Nanobody replacements against a TonB C-terminal domain

The starting design is a nanobody with no reliably predicted position on its target, a TonB C-terminal domain-containing protein from Flavobacteriales. Every structure and outcome here comes from computation, and nothing has been measured in a laboratory.

Target sequence: MKALTLTLSLFIAQFAFGQQIYTGDQVDQHAIYPKNCEKEKSVKDCFSKSISVDLGDLMGDVAEQFKEKSYVTRVNFVINEDGSISDIRSSTNDEFGQKTAKVLEMVFAKNELSDKKIQPAVLNGKNVKMSYSLPVRLQNM

Starting nanobody: EVQLVESGGGLVQAGGSLRLSCVASGIISKKHTLAWYRQPPGNERDWVATIYDRFTSDADSVKGRFTVSRDNAKNTLYLQMNSLEPEDTATYYCWDNNRKIWGQGTLVTVSS

The two are predicted to dock like this:
Amino acid sequence: MKALTLTLSLFIAQFAFGQQIYTGDQVDQHAIYPKNCEKEKSVKDCFSKSISVDLGDLMGDVAEQFKEKSYVTRVNFVINEDGSISDIRSSTNDEFGQKTAKVLEMVFAKNELSDKKIQPAVLNGKNVKMSYSLPVRLQNM
Amino acid sequence: EVQLVESGGGLVQAGGSLRLSCVASGIISKKHTLAWYRQPPGNERDWVATIYDRFTSDADSVKGRFTVSRDNAKNTLYLQMNSLEPEDTATYYCWDNNRKIWGQGTLVTVSS
């Protein structure tokens, strides 16, 4: 009776956590950003550089809306087991953060239309969800 | 046949500052995506920071200490490095993402 109840409770607790989301340090292989990062020795660094480039390409109009010396946010998202992106949000509850997150949505929409697919992270031979965070700074001076 | 030439490396005490420069022999526009990388002795080349126009992003390992900037009139990319630590010892390379070219590198040594 107690052993059966304990086993059921452990099973329910694991199920109640839903799908586990890992950080890049917890996976065997970091997610790979399309297209040239497959050949890089550090796919993690290539991911960071490449997404910052794609974000920067679309951020031009945002720069014109923001006149202070500088702005800082982080954008966060989840790379799913199929390489799709979810949970895009900014770390700051301000207009710069919100607009930066919207531009990142546009980056991923553009990538999908161009057949640029992220390869998901791998842990123990299986595709897993991986969280990602990218700092973004606008410097006007 | 554009070339990138880094300068400003050298020996500095921990806690000190350096400013690196990367001069391009051709025109860079605000639409060029430029980056700094570093290669610690015996290790892989690591991304440090990226700049597109006035937008920058940087690696967590250097957050708050390094500032990337550019002067397009001079075809120059800069890296201002403050609060240097011995772990920042590396050869620093600039990268033009549009042309897919590297600079030759400049050595930074941070002593304790």

Residues are numbered sequentially along each chain, without an antibody numbering scheme. Each trial alters the running best, which at first is the starting design.

1. Problem: What happens with methionine in place of Ser57, in the binder's CDR2 loop? Solution: The variant scores below the starting design and is dropped. Neither has a dependable placement on the target, so contacts cannot explain the difference.

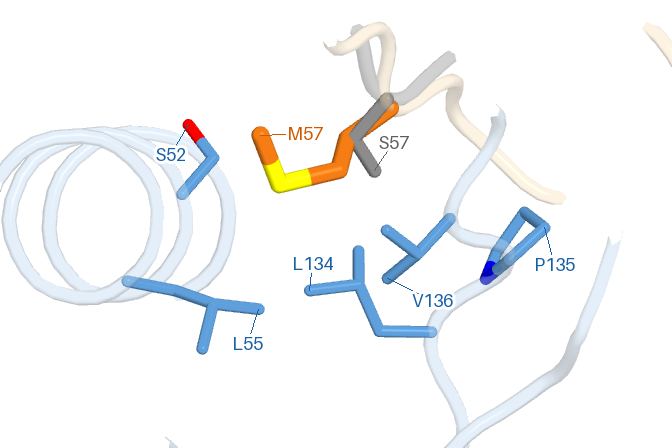
Methionine (orange) in place of Ser57 (gray), with target residues including Ser52, Leu134 and Pro135 in blue. These views use one predicted model apiece and draw its polar contacts as dashes; the text counts only contacts that most of the models share.

2. Problem: How does the binder fare with tyrosine in place of Phe55, also in CDR2? Solution: It comes out behind in the prediction, and phenylalanine stays. The ring gains a hydroxyl, but with both placements uncertain, we cannot say what that group meets.

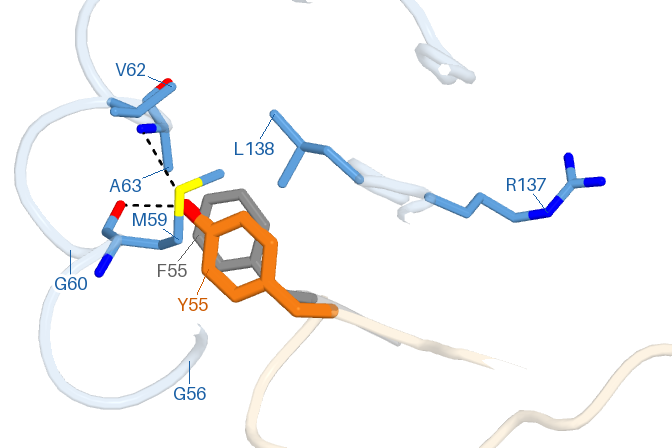
Tyrosine in place of Phe55, with target Met59, Ala63 and Leu138.

3. Problem: What about serine in place of the neighbouring Thr56? Solution: This scores above the starting design and becomes the running best. The nanobody now takes a well-defined position, with the backbone of its Ser56 hydrogen bonded to the backbone of target Arg137, on a strand. Threonine has the same backbone atoms, so the bond alone does not explain the gain. Perhaps shedding the branching methyl group lets the chains pair more easily.

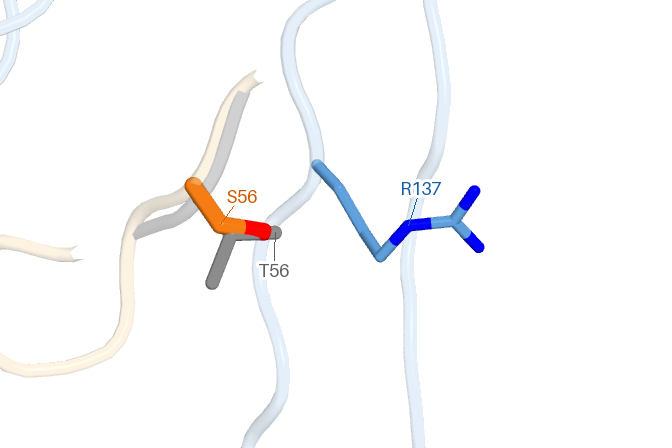
Serine in place of Thr56, with target Arg137.

4. Problem: What follows from valine in place of the binder's Ser57? Solution: The replacement is expected to reduce affinity and is not kept. In the running best, the serine hydroxyl hydrogen bonds to the backbone of target Pro135. Valine's side chain cannot do this, which may be why the binder's position becomes uncertain.

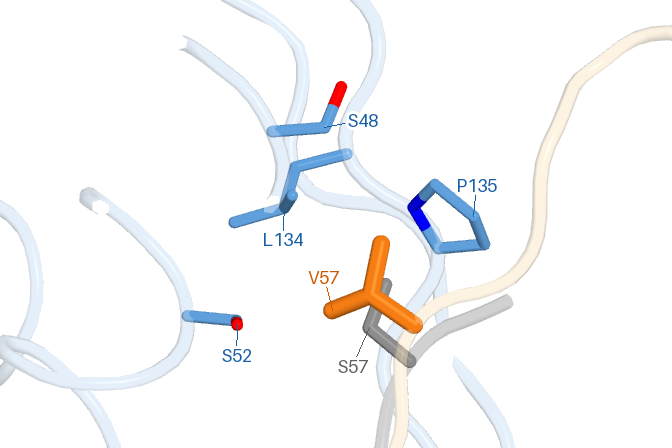
Valine in place of Ser57, with target Ser48, Ser52, Leu134 and Pro135.

5. Problem: Where does glutamate in place of the binder's Ser56 leave the design? Solution: It falls far behind in the prediction, so serine remains. The backbone pairing with target Arg137 gives way to an unresolved placement. An acid near an arginine might look attractive, but taken with the threonine result, this suggests that the position prefers a small side chain.

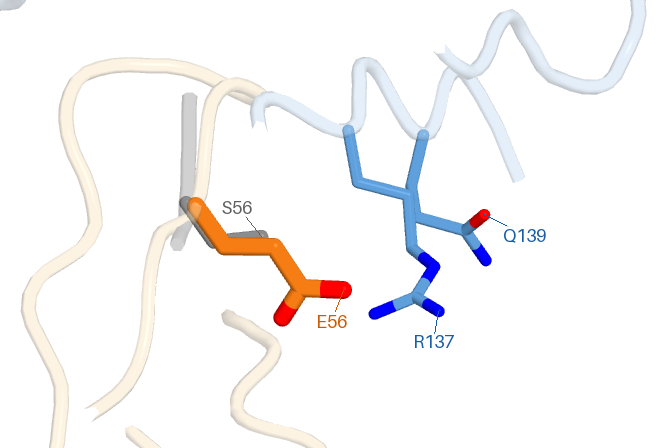
Glutamate in place of Ser56, with target Arg137 and Gln139.

6. Problem: How does aspartate in place of the binder's Ser57 compare? Solution: It scores far below the running best and is discarded. Serine can donate a hydrogen bond to the backbone carbonyl of target Pro135, whereas a charged aspartate side chain can only accept one. That mismatch plausibly explains why no clear arrangement emerges.

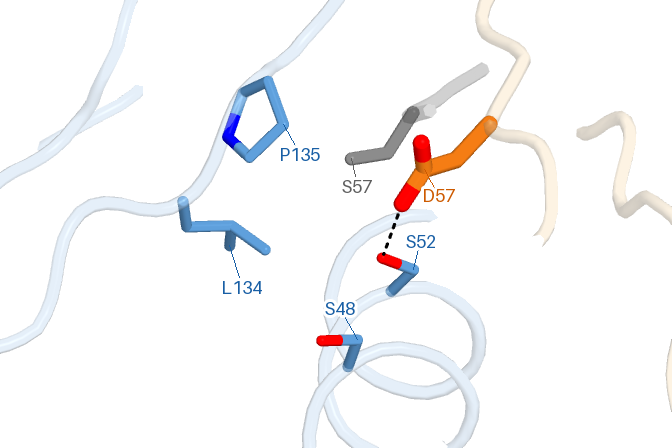
Aspartate in place of Ser57, with target Ser48, Ser52, Leu134 and Pro135.

7. Problem: What would you expect from asparagine in place of Arg54, in CDR2? Solution: This is expected to reduce affinity sharply, and arginine is retained. Arg54 lies against target Gln139, pairs backbones with it and hydrogen bonds to target Asn140. With asparagine the binder cannot be placed reliably, possibly because the shorter side chain no longer supports this end of the pairing.

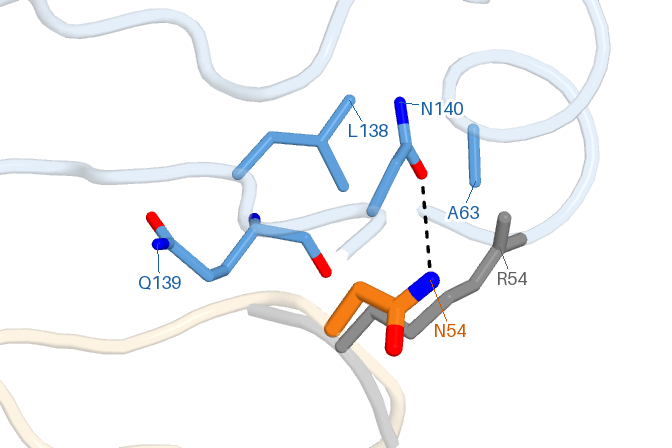
Asparagine in place of Arg54, with target Leu138, Gln139 and Asn140.

8. Problem: What does leucine in place of the binder's Phe55 do? Solution: It scores about level with the running best, which keeps phenylalanine. The aromatic ring rests on target Met59, Ala63 and Leu138, while leucine holds Met59 and Leu138 and trades Ala63 for Gly56. Elsewhere, hydrogen bonds appear from the backbone of binder Trp47 to target Asp45, and from binder Asn97 to target Lys49. This hydrophobic patch apparently does not require a ring.

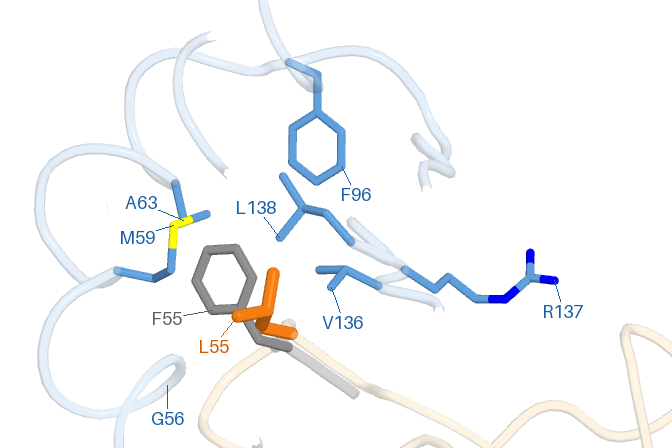
Leucine in place of Phe55, with target Gly56, Met59, Ala63 and Leu138.

9. Problem: With Ser56 now in the binder, what comes of tyrosine in place of Phe55? Solution: The variant comes out behind in the prediction and is set aside. Where phenylalanine sits against target Met59, Ala63 and Leu138, tyrosine leaves the complex ill defined. A likely reason is the cost of burying a hydroxyl among nonpolar side chains.

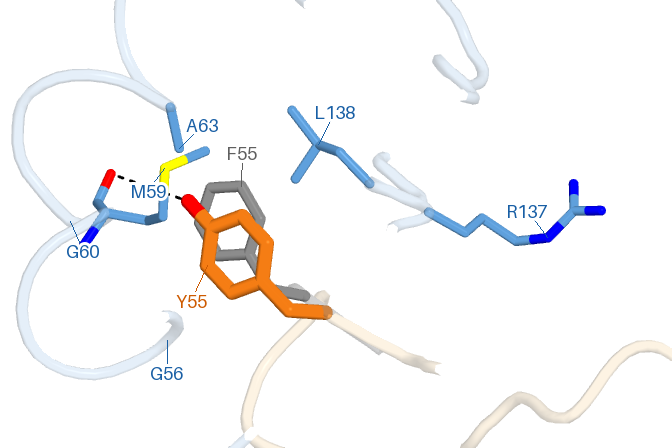
Tyrosine in place of Phe55, with target Gly56, Met59, Ala63 and Leu138.

10. Problem: How does the design respond to lysine in place of its Ser57? Solution: It scores far below the running best, and serine stays. The hydrogen bond to target Pro135 is no longer seen, nor is any trustworthy placement. Since both charges fare badly here, the trouble probably lies in fit and the missing hydroxyl more than in the sign of the charge.

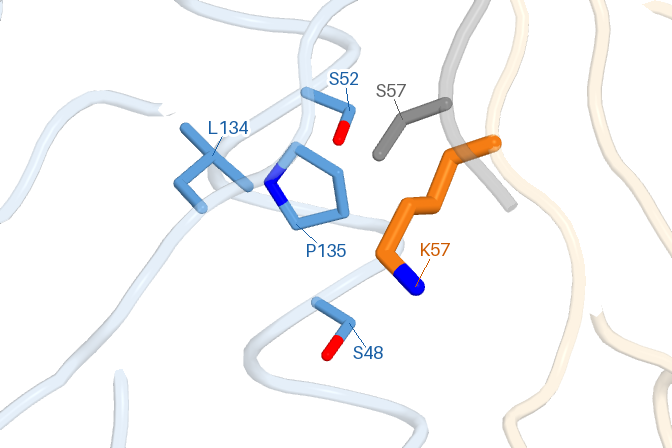
Lysine in place of Ser57, with target Ser48, Ser52, Leu134 and Pro135.

11. Problem: What is the effect of glutamate in place of Thr50, in CDR2? Solution: It is expected to reduce affinity, so threonine is kept. Thr50 only grazes Lys49, Ser52 and Val53 on a target helix. Glutamate leans on Lys49 without forming a salt bridge, and the binder's Trp47 loses its own packing against that lysine. The newcomer may simply displace a more useful contact.

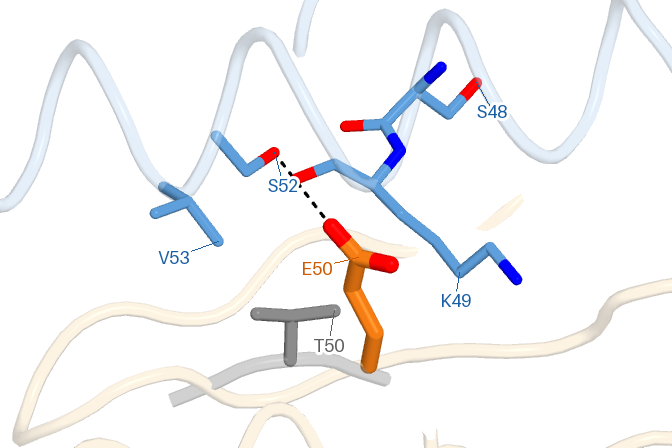
Glutamate in place of Thr50, with target Lys49, Ser52 and Val53.

12. Problem: And glycine in place of the binder's Ser57? Solution: The prediction puts it far behind, and it is not carried forward. Glycine has no side chain to bond with the backbone of target Pro135, and the binder's location becomes doubtful. Bulk cannot be the cause this time, which points again to the hydroxyl, though added flexibility may contribute.

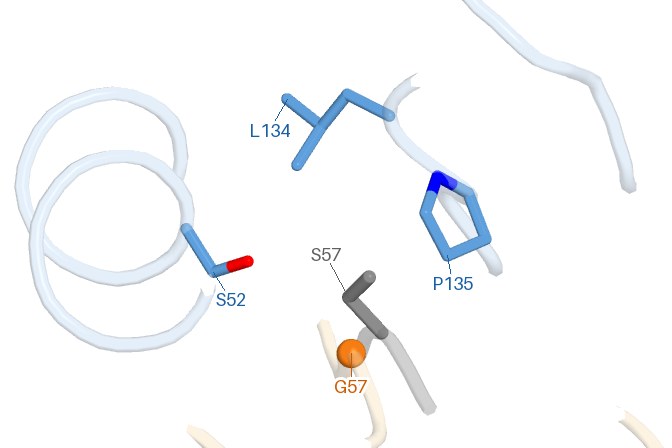
Glycine in place of Ser57, with target Ser52, Leu134 and Pro135.

13. Problem: How does isoleucine in place of the binder's Phe55 turn out? Solution: It comes out ahead in the prediction and joins Ser56 in the running best. Isoleucine stays against target Met59 and Leu138 while giving up Ala63. The backbone of binder Trp47 gains a hydrogen bond to target Asp45, and binder Asn97 gains one to target Lys49. Leucine brings those same bonds without an advantage, so they cannot be the whole explanation. Isoleucine's branching near the backbone may suit the patch, or favor the extended shape needed alongside a strand.

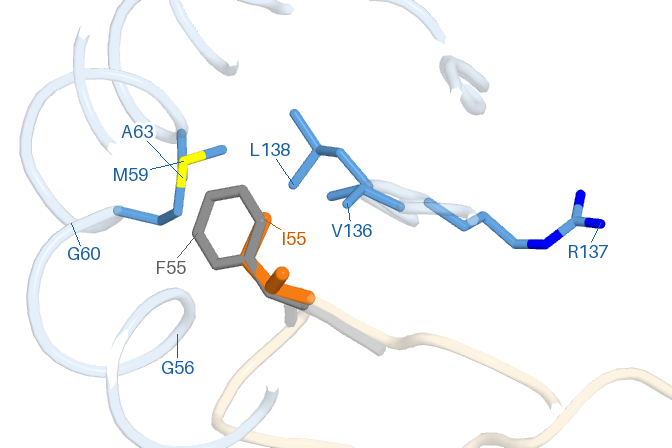
Isoleucine in place of Phe55, with target Met59, Ala63 and Leu138.

14. Problem: What happens with histidine in place of the binder's Arg54? Solution: The variant scores far below the running best, so arginine remains. Histidine preserves the backbone pairing and packing with target Gln139, but loses arginine's contact with Leu138 and its hydrogen bond to Asn140. The bond from binder Asn97 to target Lys49 also goes. As with asparagine, a shorter side chain seems unable to match arginine's reach, and charge may matter too.

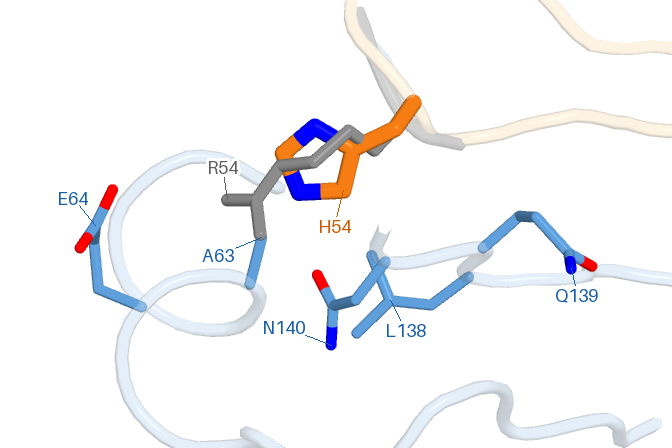
Histidine in place of Arg54, with target Glu64, Leu138, Gln139 and Asn140.

15. Problem: What about arginine in place of Tyr52, in CDR2? Solution: This is expected to enhance affinity greatly, and it becomes the running best. Tyrosine lies against Gly56 and Asp57 on the target's helical surface. Arginine still rests on Asp57, but also forms a salt bridge with it and hydrogen bonds to the backbone of Gly56. Meanwhile, binder Thr50 gains a hydrogen bond to target Ser52 and binder Ile55 reaches target Ala63, although binder Asn97 loses its bond to target Lys49. Matching the target's acid with a positive, hydrogen-donating group probably drives the gain.

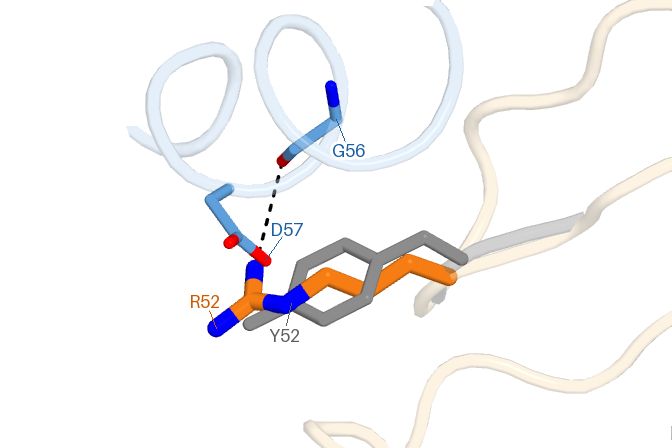
Arginine in place of Tyr52, with target Gly56 and Asp57.

The overall best design carries arginine in place of Tyr52, isoleucine in place of Phe55 and serine in place of Thr56. It scores far above the starting design, and its interface is predicted with confidence.

Final nanobody: EVQLVESGGGLVQAGGSLRLSCVASGIISKKHTLAWYRQPPGNERDWVATIRDRISSDADSVKGRFTVSRDNAKNTLYLQMNSLEPEDTATYYCWDNNRKIWGQGTLVTVSS

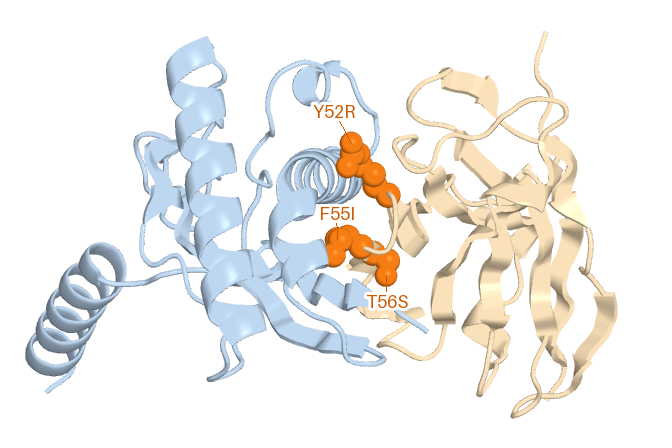
The whole final complex, with the target pale blue, the binder pale orange and the side chains that differ from the start as orange spheres.

What, then, does this target want? The predictions favor a CDR2 that runs along the target strand from Leu134 to Gln139 while also touching the adjacent helical surface. On the binder, they favor arginine at 52 to meet target Asp57, and a nonpolar side chain at 55, isoleucine above the others tried, for target Met59, Ala63 and Leu138. They favor a small serine at 56, where the backbones pair, and a serine at 57, whose hydroxyl reaches target Pro135. Binder position 54 does best with arginine, which in the final model contacts target Leu138, Gln139 and Asn140 and forms a salt bridge with target Glu64.

The framework adds support in that model, with binder Trp47 against target Asp45, Ser48 and Lys49, and binder Asp60 in a salt bridge with target Arg74. Within the binder, the predictions argue against shortening Arg54, putting tyrosine at 55, introducing glutamate at 50 or 56, and giving up the hydroxyl of Ser57.